The target is a bacterial antibiotic biosynthesis monooxygenase, or possibly one domain of it.

Target sequence: MYGLIAKLTAVPNKREELIKILEEGTKNMPGCRSYILAKDAADENVVWVTEIWDRAESHDASLSLATVKDSVARAKPLIAGFEKVAVTNPVGGVGFPSAS

Starting minibinder sequence: SEEEDVLYEVFRIFKRNPIYESAFLDRLQGLFNNKSFDDESVEEVEEEIEEEVVGNLSEDDQKVFKKFYKILRKDPEDVVSELLLLFVL

Structure prediction before any mutation:
Amino acid sequence: MYGLIAKLTAVPNKREELIKILEEGTKNMPGCRSYILAKDAADENVVWVTEIWDRAESHDASLSLATVKDSVARAKPLIAGFEKVAVTNPVGGVGFPSAS
Amino acid sequence: SEEEDVLYEVFRIFKRNPIYESAFLDRLQGLFNNKSFDDESVEEVEEEIEEEVVGNLSEDDQKVFKKFYKILRKDPEDVVSELLLLFVL
Repeated sequence: MYGLIAKLTAVPNKREELIKILEEGTKNMPGCRSYILAKDAADENVVWVTEIWDRAESHDASLSLATVKDSVARAKPLIAGFEKVAVTNPVGGVGFPSAS
Repeated sequence: SEEEDVLYEVFRIFKRNPIYESAFLDRLQGLFNNKSFDDESVEEVEEEIEEEVVGNLSEDDQKVFKKFYKILRKDPEDVVSELLLLFVL
């Protein structure tokens, strides 16, 4: 499995709008096993994104989806900072999505 | 668009060469997070990417980066933000 952990910093007062755009754009992505958006508990502008994919190629293919492209365009002006925190190989845990 | 296609090609290069992705992204994150989009800052990052990443790639992939640098120079903030979203979204 292919995992991503990212930290996004929204422009002031736009975190909720950013979350809504990302949530809408990621609903139906083939091969996505988990896509979790979380508000940072201390920083009101920070959103955490934790993703699990069956394979890296499925994540690559999702970027060609019209809904994902629309979400990219709408999210871009709302983001003040990016960090790809980690690329992982998820192996298990409570709530872990089924292996293919 | 031709420019969008080049950005997707760059993204796919790192799916084939994952060990160089971190170095590439660190440079782009630095440009964006510090808003360092003046010509000198962009040129310095291009030189760093060339040394640390592109010199280790295939000749065909190096040609993709020649196109990428041209696109980056036209509108560095827009190009960097779009690429960073592709890698983190």

All structures and binding effects reported here are computed predictions, not measurements.

## Step 1: L25F/D78E

The modeled complex suggests that the binder replacements L25F/D78E leave binding about unchanged. Position 25, in helix 2, makes no steady contact with either side chain. In helix 5, the longer E78 keeps the salt bridge to target K76 and adds packing against it. The starting design is retained.

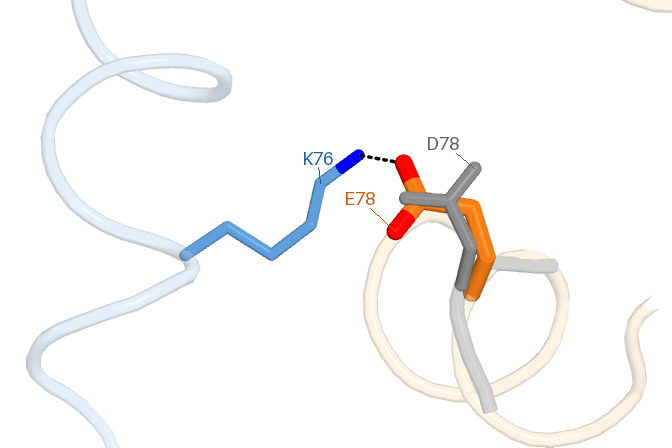
D78E beside target K76, with the old side chain gray, the new one orange and target residues blue. In every panel, a dashed line is a polar contact in that particular model; the description keeps to bonds found in a majority of the models.

## Step 2: E21R/F87W

Following E21R/F87W, the predicted complex is about equally stable. Both positions originally only graze the target. R21 now forms a salt bridge with target D60, and the W87 backbone hydrogen-bonds to target H59, but binder F11 loses its packing on those same residues, possibly offsetting the gains. Neither replacement is kept.

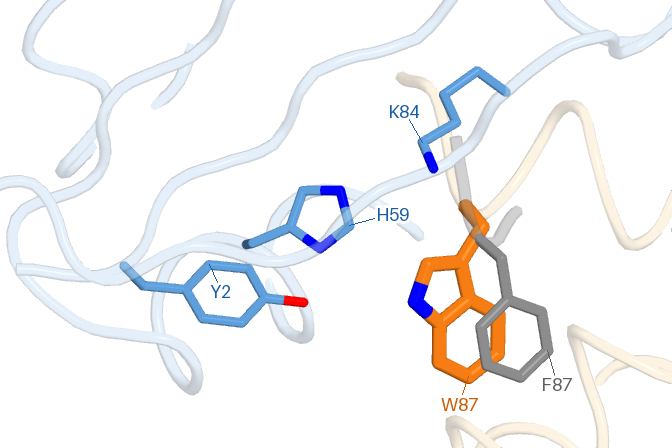
F87W with target Y2, H59 and K84.

## Step 3: E4R/L25K/L85F/L86A

E4R/L25K/L85F/L86A probably gives a worse binder and is dropped. The model cannot place this variant reliably, so its contacts are unknown. Previously, binder E4 pairs with target K69, L85 lies against target V72, K76, I79 and F82, and L86 against target L63. Charge repulsion or disturbed packing could each contribute.

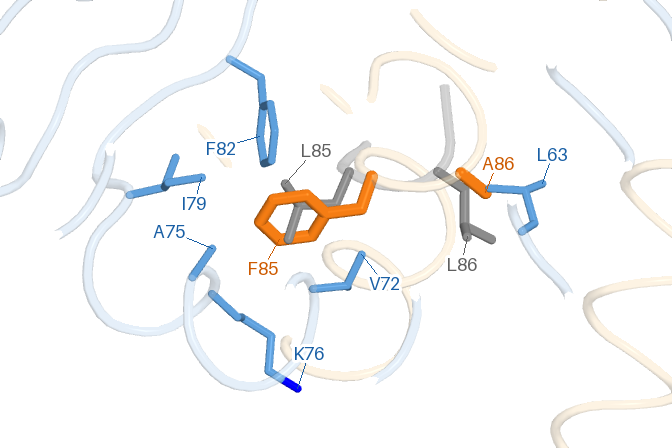
L85F/L86A with target L63, V72, A75, K76, I79 and F82.

## Step 4: N33L

With N33L, the binder is predicted to perform like the best design so far. Leucine cannot make the hydrogen bond from this helix 2 position to the backbone of target F82, so that bond appears dispensable here. N33 stays.

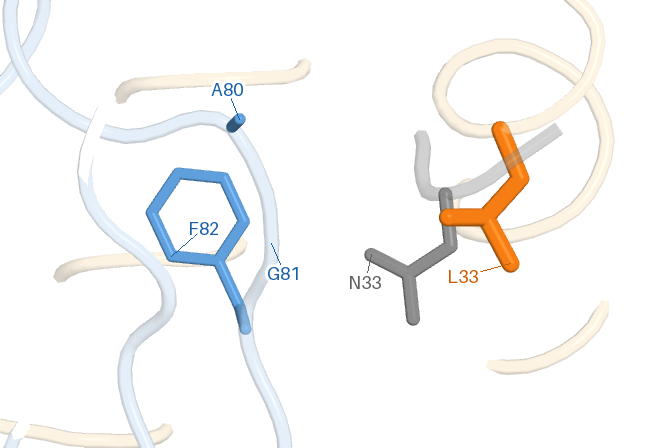
N33L with target A80, G81 and F82.

## Step 5: F11Y/K15R

With F11Y/K15R in helix 1, modeled binding rises sharply. Y11 keeps the ring packing on target H59, D60 and L63 and adds hydrogen bonds to H59 and D60. Where K15 hydrogen-bonds to target Y2, R15 lies against target A56 and D60 and forms a salt bridge with D60. Both plausibly suit this polar, acidic patch, though their contributions are not separated. This becomes the best design so far.

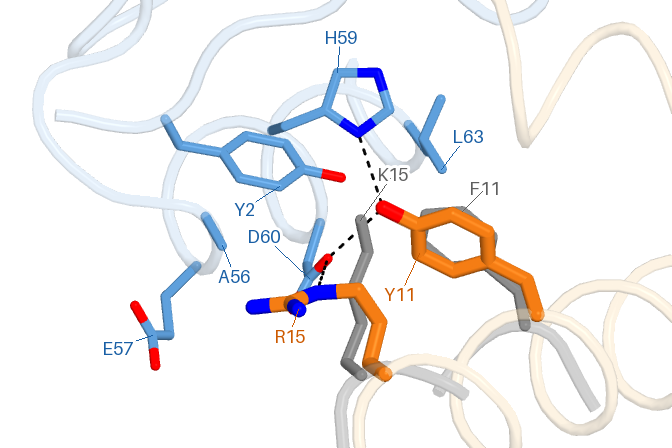
F11Y/K15R with target Y2, A56, E57, H59, D60 and L63.

## Step 6: P18L

The model suggests that P18L has no appreciable effect on binding. Neither proline nor leucine at this helix 2 position touches the target consistently, and the replacement is not adopted.

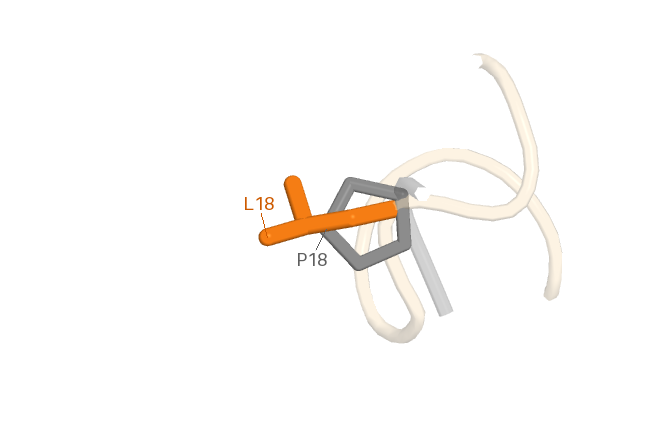
P18L, with no target residue near enough to be drawn.

## Step 7: N33S/L85M

Following N33S/L85M, the predicted complex is less stable. The shorter S33 loses contact with target G81 and the F82 backbone. M85 still meets target V72, I79 and F82, but no longer K76. Both replacements are discarded.

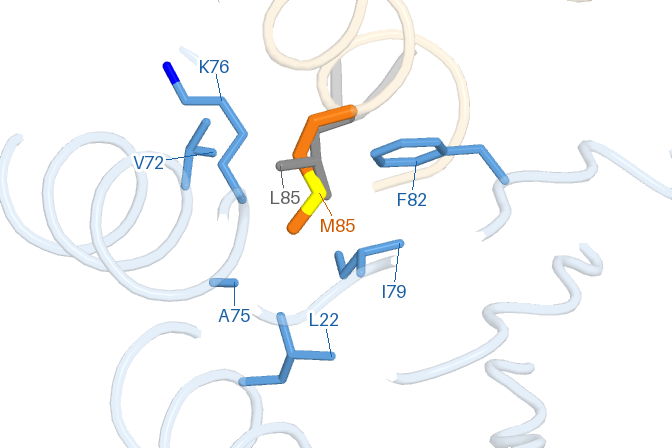
L85M with target L22, V72, A75, K76, I79 and F82.

## Step 8: L85M

L85M alone is probably a worse binder too, so it may account for the previous result. Methionine trades contact with target K76 for A75, and binder F32 loses its packing on target I79. Branched leucine, which stays, may fit this largely hydrophobic site better than a flexible, linear chain.

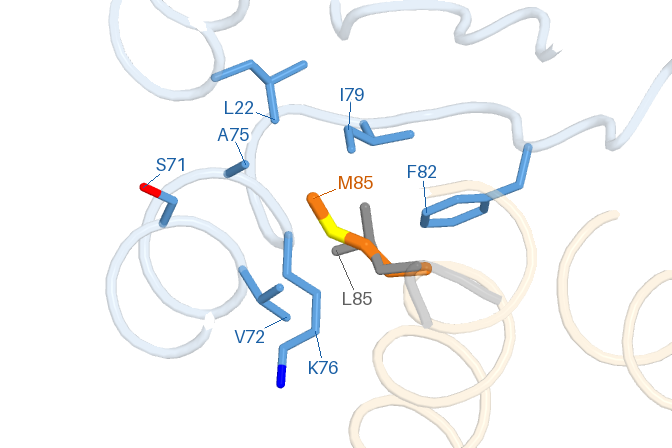
L85M with target L22, S71, V72, A75, K76, I79 and F82.

## Step 9: Y8I/E82Q/L85I/L89H

With Y8I/E82Q/L85I/L89H, the binder is predicted to fall far short of the best design so far. I8 still touches target L63 but loses the hydrogen bond to the target D60 backbone. Q82 reduces a salt bridge with target K76 to a hydrogen bond. I85 keeps leucine's partners, while the terminal H89 gains contacts with target H59 and V68. The weakened polar contacts may matter, but no replacement is isolated, and none is kept.

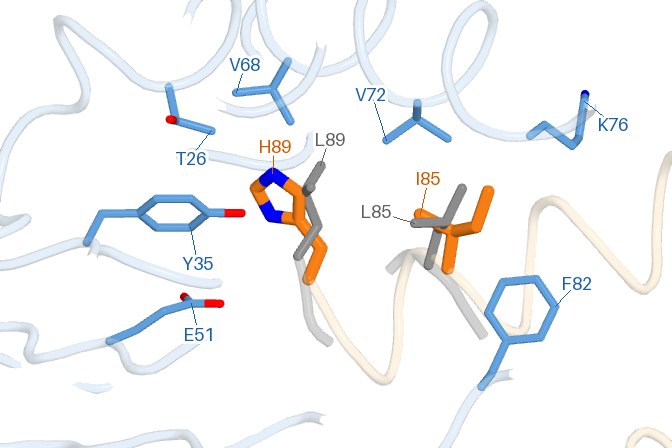
L85I/L89H with target T26, Y35, E51, V68, V72, K76 and F82.

## Step 10: E21Q

With E21Q, modeled binding drops. In the best design so far, binder E21 forms a salt bridge with target K84, whereas neutral glutamine only brushes target V87. Losing that pair without compensation may explain the drop, and E21 is retained.

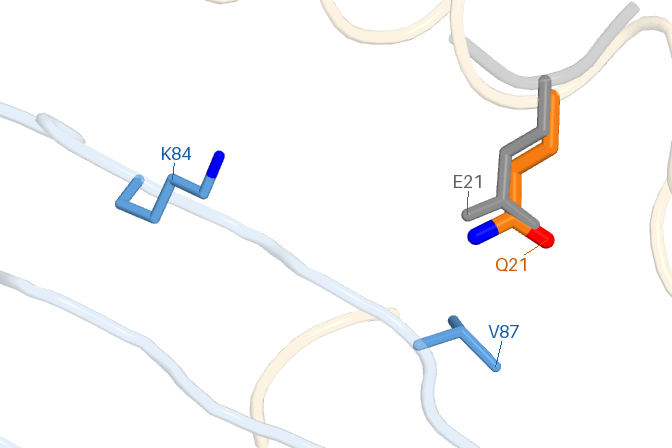
E21Q with target K84 and V87.

## Step 11: R12I/R15H

The modeled complex suggests that R12I/R15H loosens binding greatly. Both arginines form salt bridges with target D60. I12 keeps only packing, and H15 keeps its packing but offers just a hydrogen bond. Leaving D60 without a positive partner is a plausible cause. The pair is rejected.

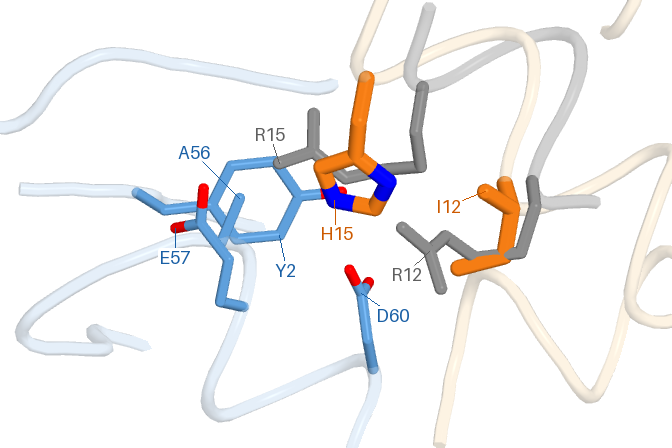
R12I/R15H with target Y2, A56, E57 and D60.

## Step 12: Y8F/F87N

Following Y8F/F87N, the predicted complex is much less stable. F8 rests on target L63 and K69 but lacks the hydroxyl to bond with the target D60 backbone. N87 gains a hydrogen bond to target K84 at the expense of a large hydrophobic ring. Either could be responsible, and neither is kept.

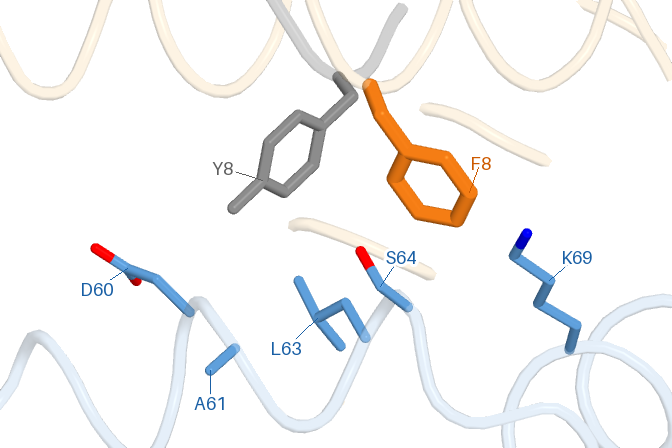
Y8F with target D60, A61, L63, S64 and K69.

## Step 13: L25K/L86R

L25K/L86R is expected to give a much worse binder and is dropped. L25 loses its packing on target K84, and L86 its packing on target L63, with the new side chains making only glancing contact. Positive charges seem poorly suited to replacing these leucines, one beside a lysine and the other against a hydrophobic residue.

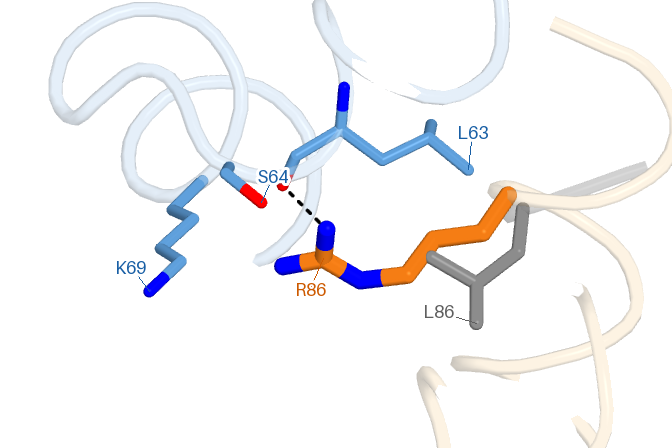
L86R with target L63, S64 and K69.

## Step 14: E21L/F32I/S81A/L86I

With E21L/F32I/S81A/L86I, the binder is predicted to outperform the best design so far and takes its place. L21 gives up the salt bridge to target K84, which is therefore not essential. I32 keeps the packing on target A80, G81 and F82 but releases I79. A81 shifts from target K76 and F82 onto I79, and I86 stays against target L63. Binder L25 and Q29 gain contacts with target F82 and E83, respectively. Closer fitting of small aliphatic side chains may help, but no single replacement can be credited.

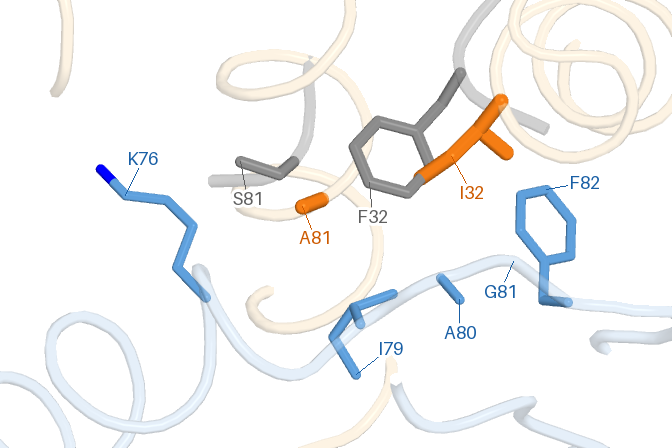
F32I/S81A with target K76, I79, A80, G81 and F82.

## Step 15: F87N

With F87N alone, modeled binding drops sharply, so F87 stays. The backbone hydrogen bond to target H59 disappears, as do contacts from binder L25, Q29 and I32. Since tryptophan is tolerated in step 2, a bulky ring here may hold the helices in position. This replacement could also explain step 12.

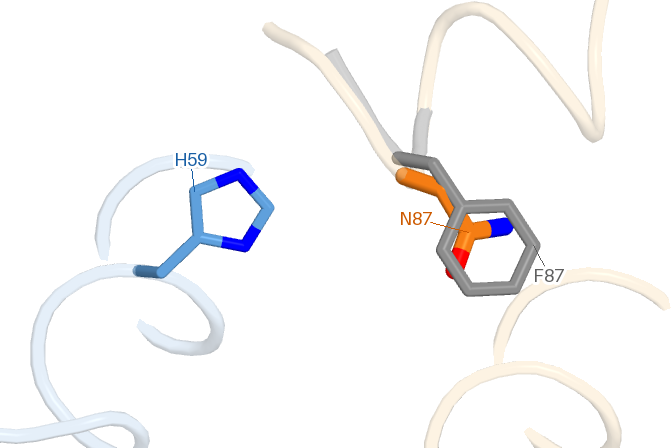
F87N with target H59.

## Step 16: Y8P/R15A/N33E/K35R

The model suggests that Y8P/R15A/N33E/K35R loosens binding greatly. P8 leaves target L63 and may distort helix 1, while A15 loses the packing on target A56 and the salt bridge to D60. E33 loses hydrogen bonds to target F82 and E83, and R35 the bond to the target A80 backbone. The cost cannot be apportioned, and the set is discarded.

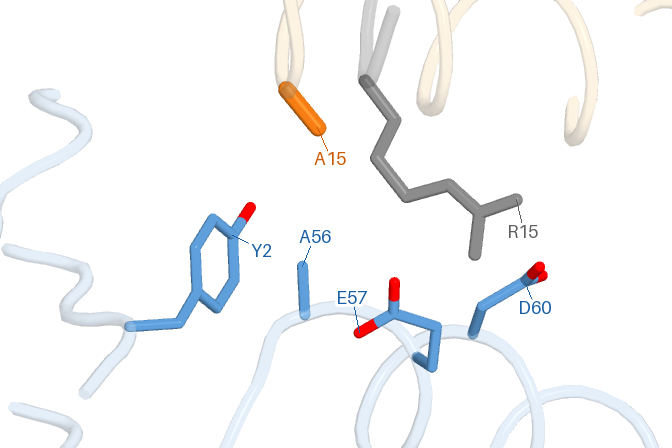
R15A with target Y2, A56, E57 and D60.

## Step 17: V88R

Following V88R, the complex is predicted to be much less stable, though no reliable binding arrangement emerges. V88, near the end of helix 5, sits against target strand residues L8 and V49, and its backbone hydrogen-bonds to target Y35. This hydrophobic recess probably cannot accommodate a long, charged side chain. Valine is retained.

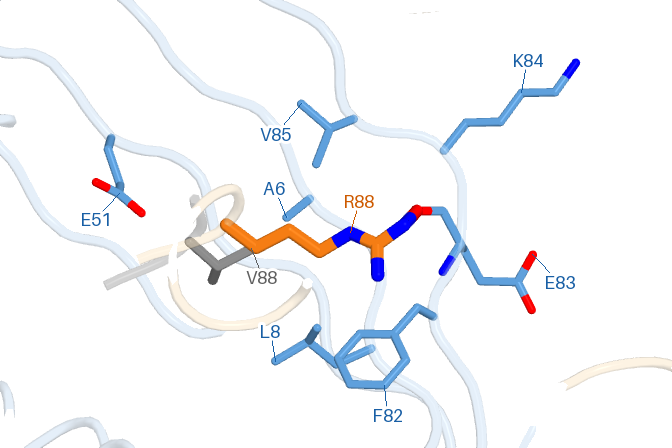
V88R with target A6, L8, E51, F82, E83, K84 and V85.

## Step 18: R12L

R12L probably gives a better binder and is carried forward. Leucine gives up the salt bridge to target D60 but still lies against it. Binder R15 keeps its own bridge to D60 and adds one to target E57, while Y8 and Y11 regain their earlier hydrogen bonds to D60. One arginine thus appears sufficient, suggesting that the loss in step 11 arises from R15H or from isoleucine's poorer fit in a helix.

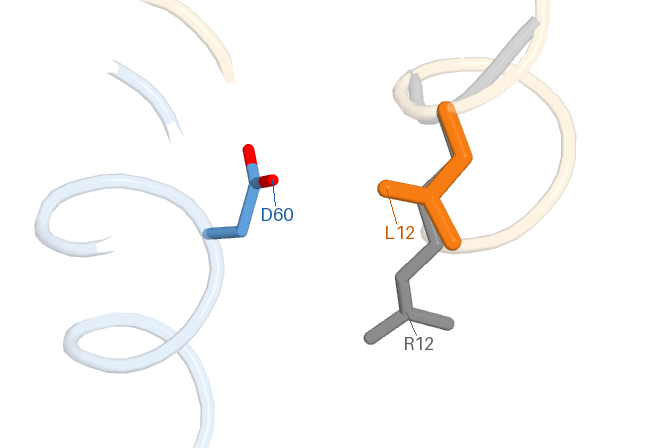
R12L with target D60.

## Step 19: K35M/L89M

With K35M/L89M, the binder is predicted to underperform the best design so far. In the loop, M35 loses lysine's hydrogen bond to the target A80 backbone. M89 keeps target V68 and V72 but exchanges L22 and S71 for G25 and T26. Either change could be costly, and neither is kept.

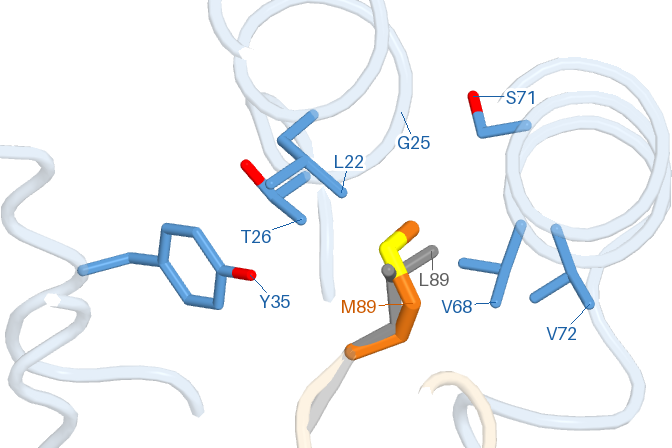
L89M with target L22, G25, T26, Y35, V68, S71 and V72.

## What the predictions favor

The best design overall is that of step 18, carrying F11Y/R12L/K15R/E21L/F32I/S81A/L86I. It has a confidently modeled interface and is predicted to bind far better than the start.

Final sequence: SEEEDVLYEVYLIFRRNPIYLSAFLDRLQGLINNKSFDDESVEEVEEEIEEEVVGNLSEDDQKVFKKFYKILRKDPEDVVAELLLIFVL

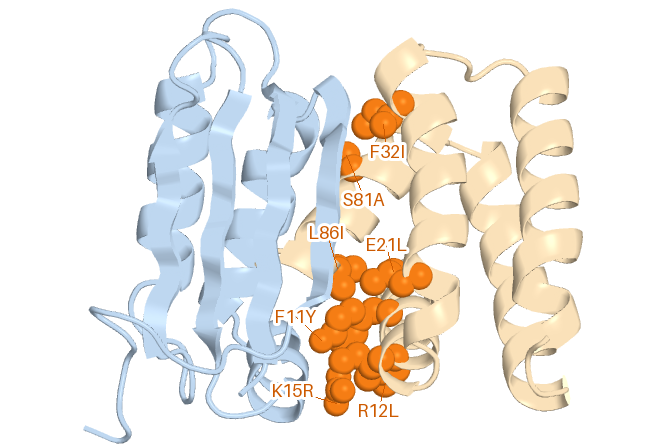
The final complex, with the target pale blue, the binder pale orange and side chains that differ from the start as orange spheres.

Against target A56 to L63, the predictions favor tyrosines at binder positions 8 and 11 that both pack and hydrogen-bond, arginine at 15 for target E57 and D60, and leucine at 12. Along target A80 to F82, binder L25 and I32 supply packing, while Q29, N33 and K35 bond to the backbone, although N33 appears replaceable.

In helix 5 and the terminus, the predictions favor acidic residues at 78 and 82 beside target K76, followed by a hydrophobic run: L84, L85, leucine or isoleucine at 86, an aromatic ring at 87, V88 and L89. They argue against methionine at 85, asparagine at 87, arginine at 88 and glutamine at 21. On the weaker evidence of combined replacements, they also disfavor positive charges at 25 and 86, and the loss of Y8 or R15.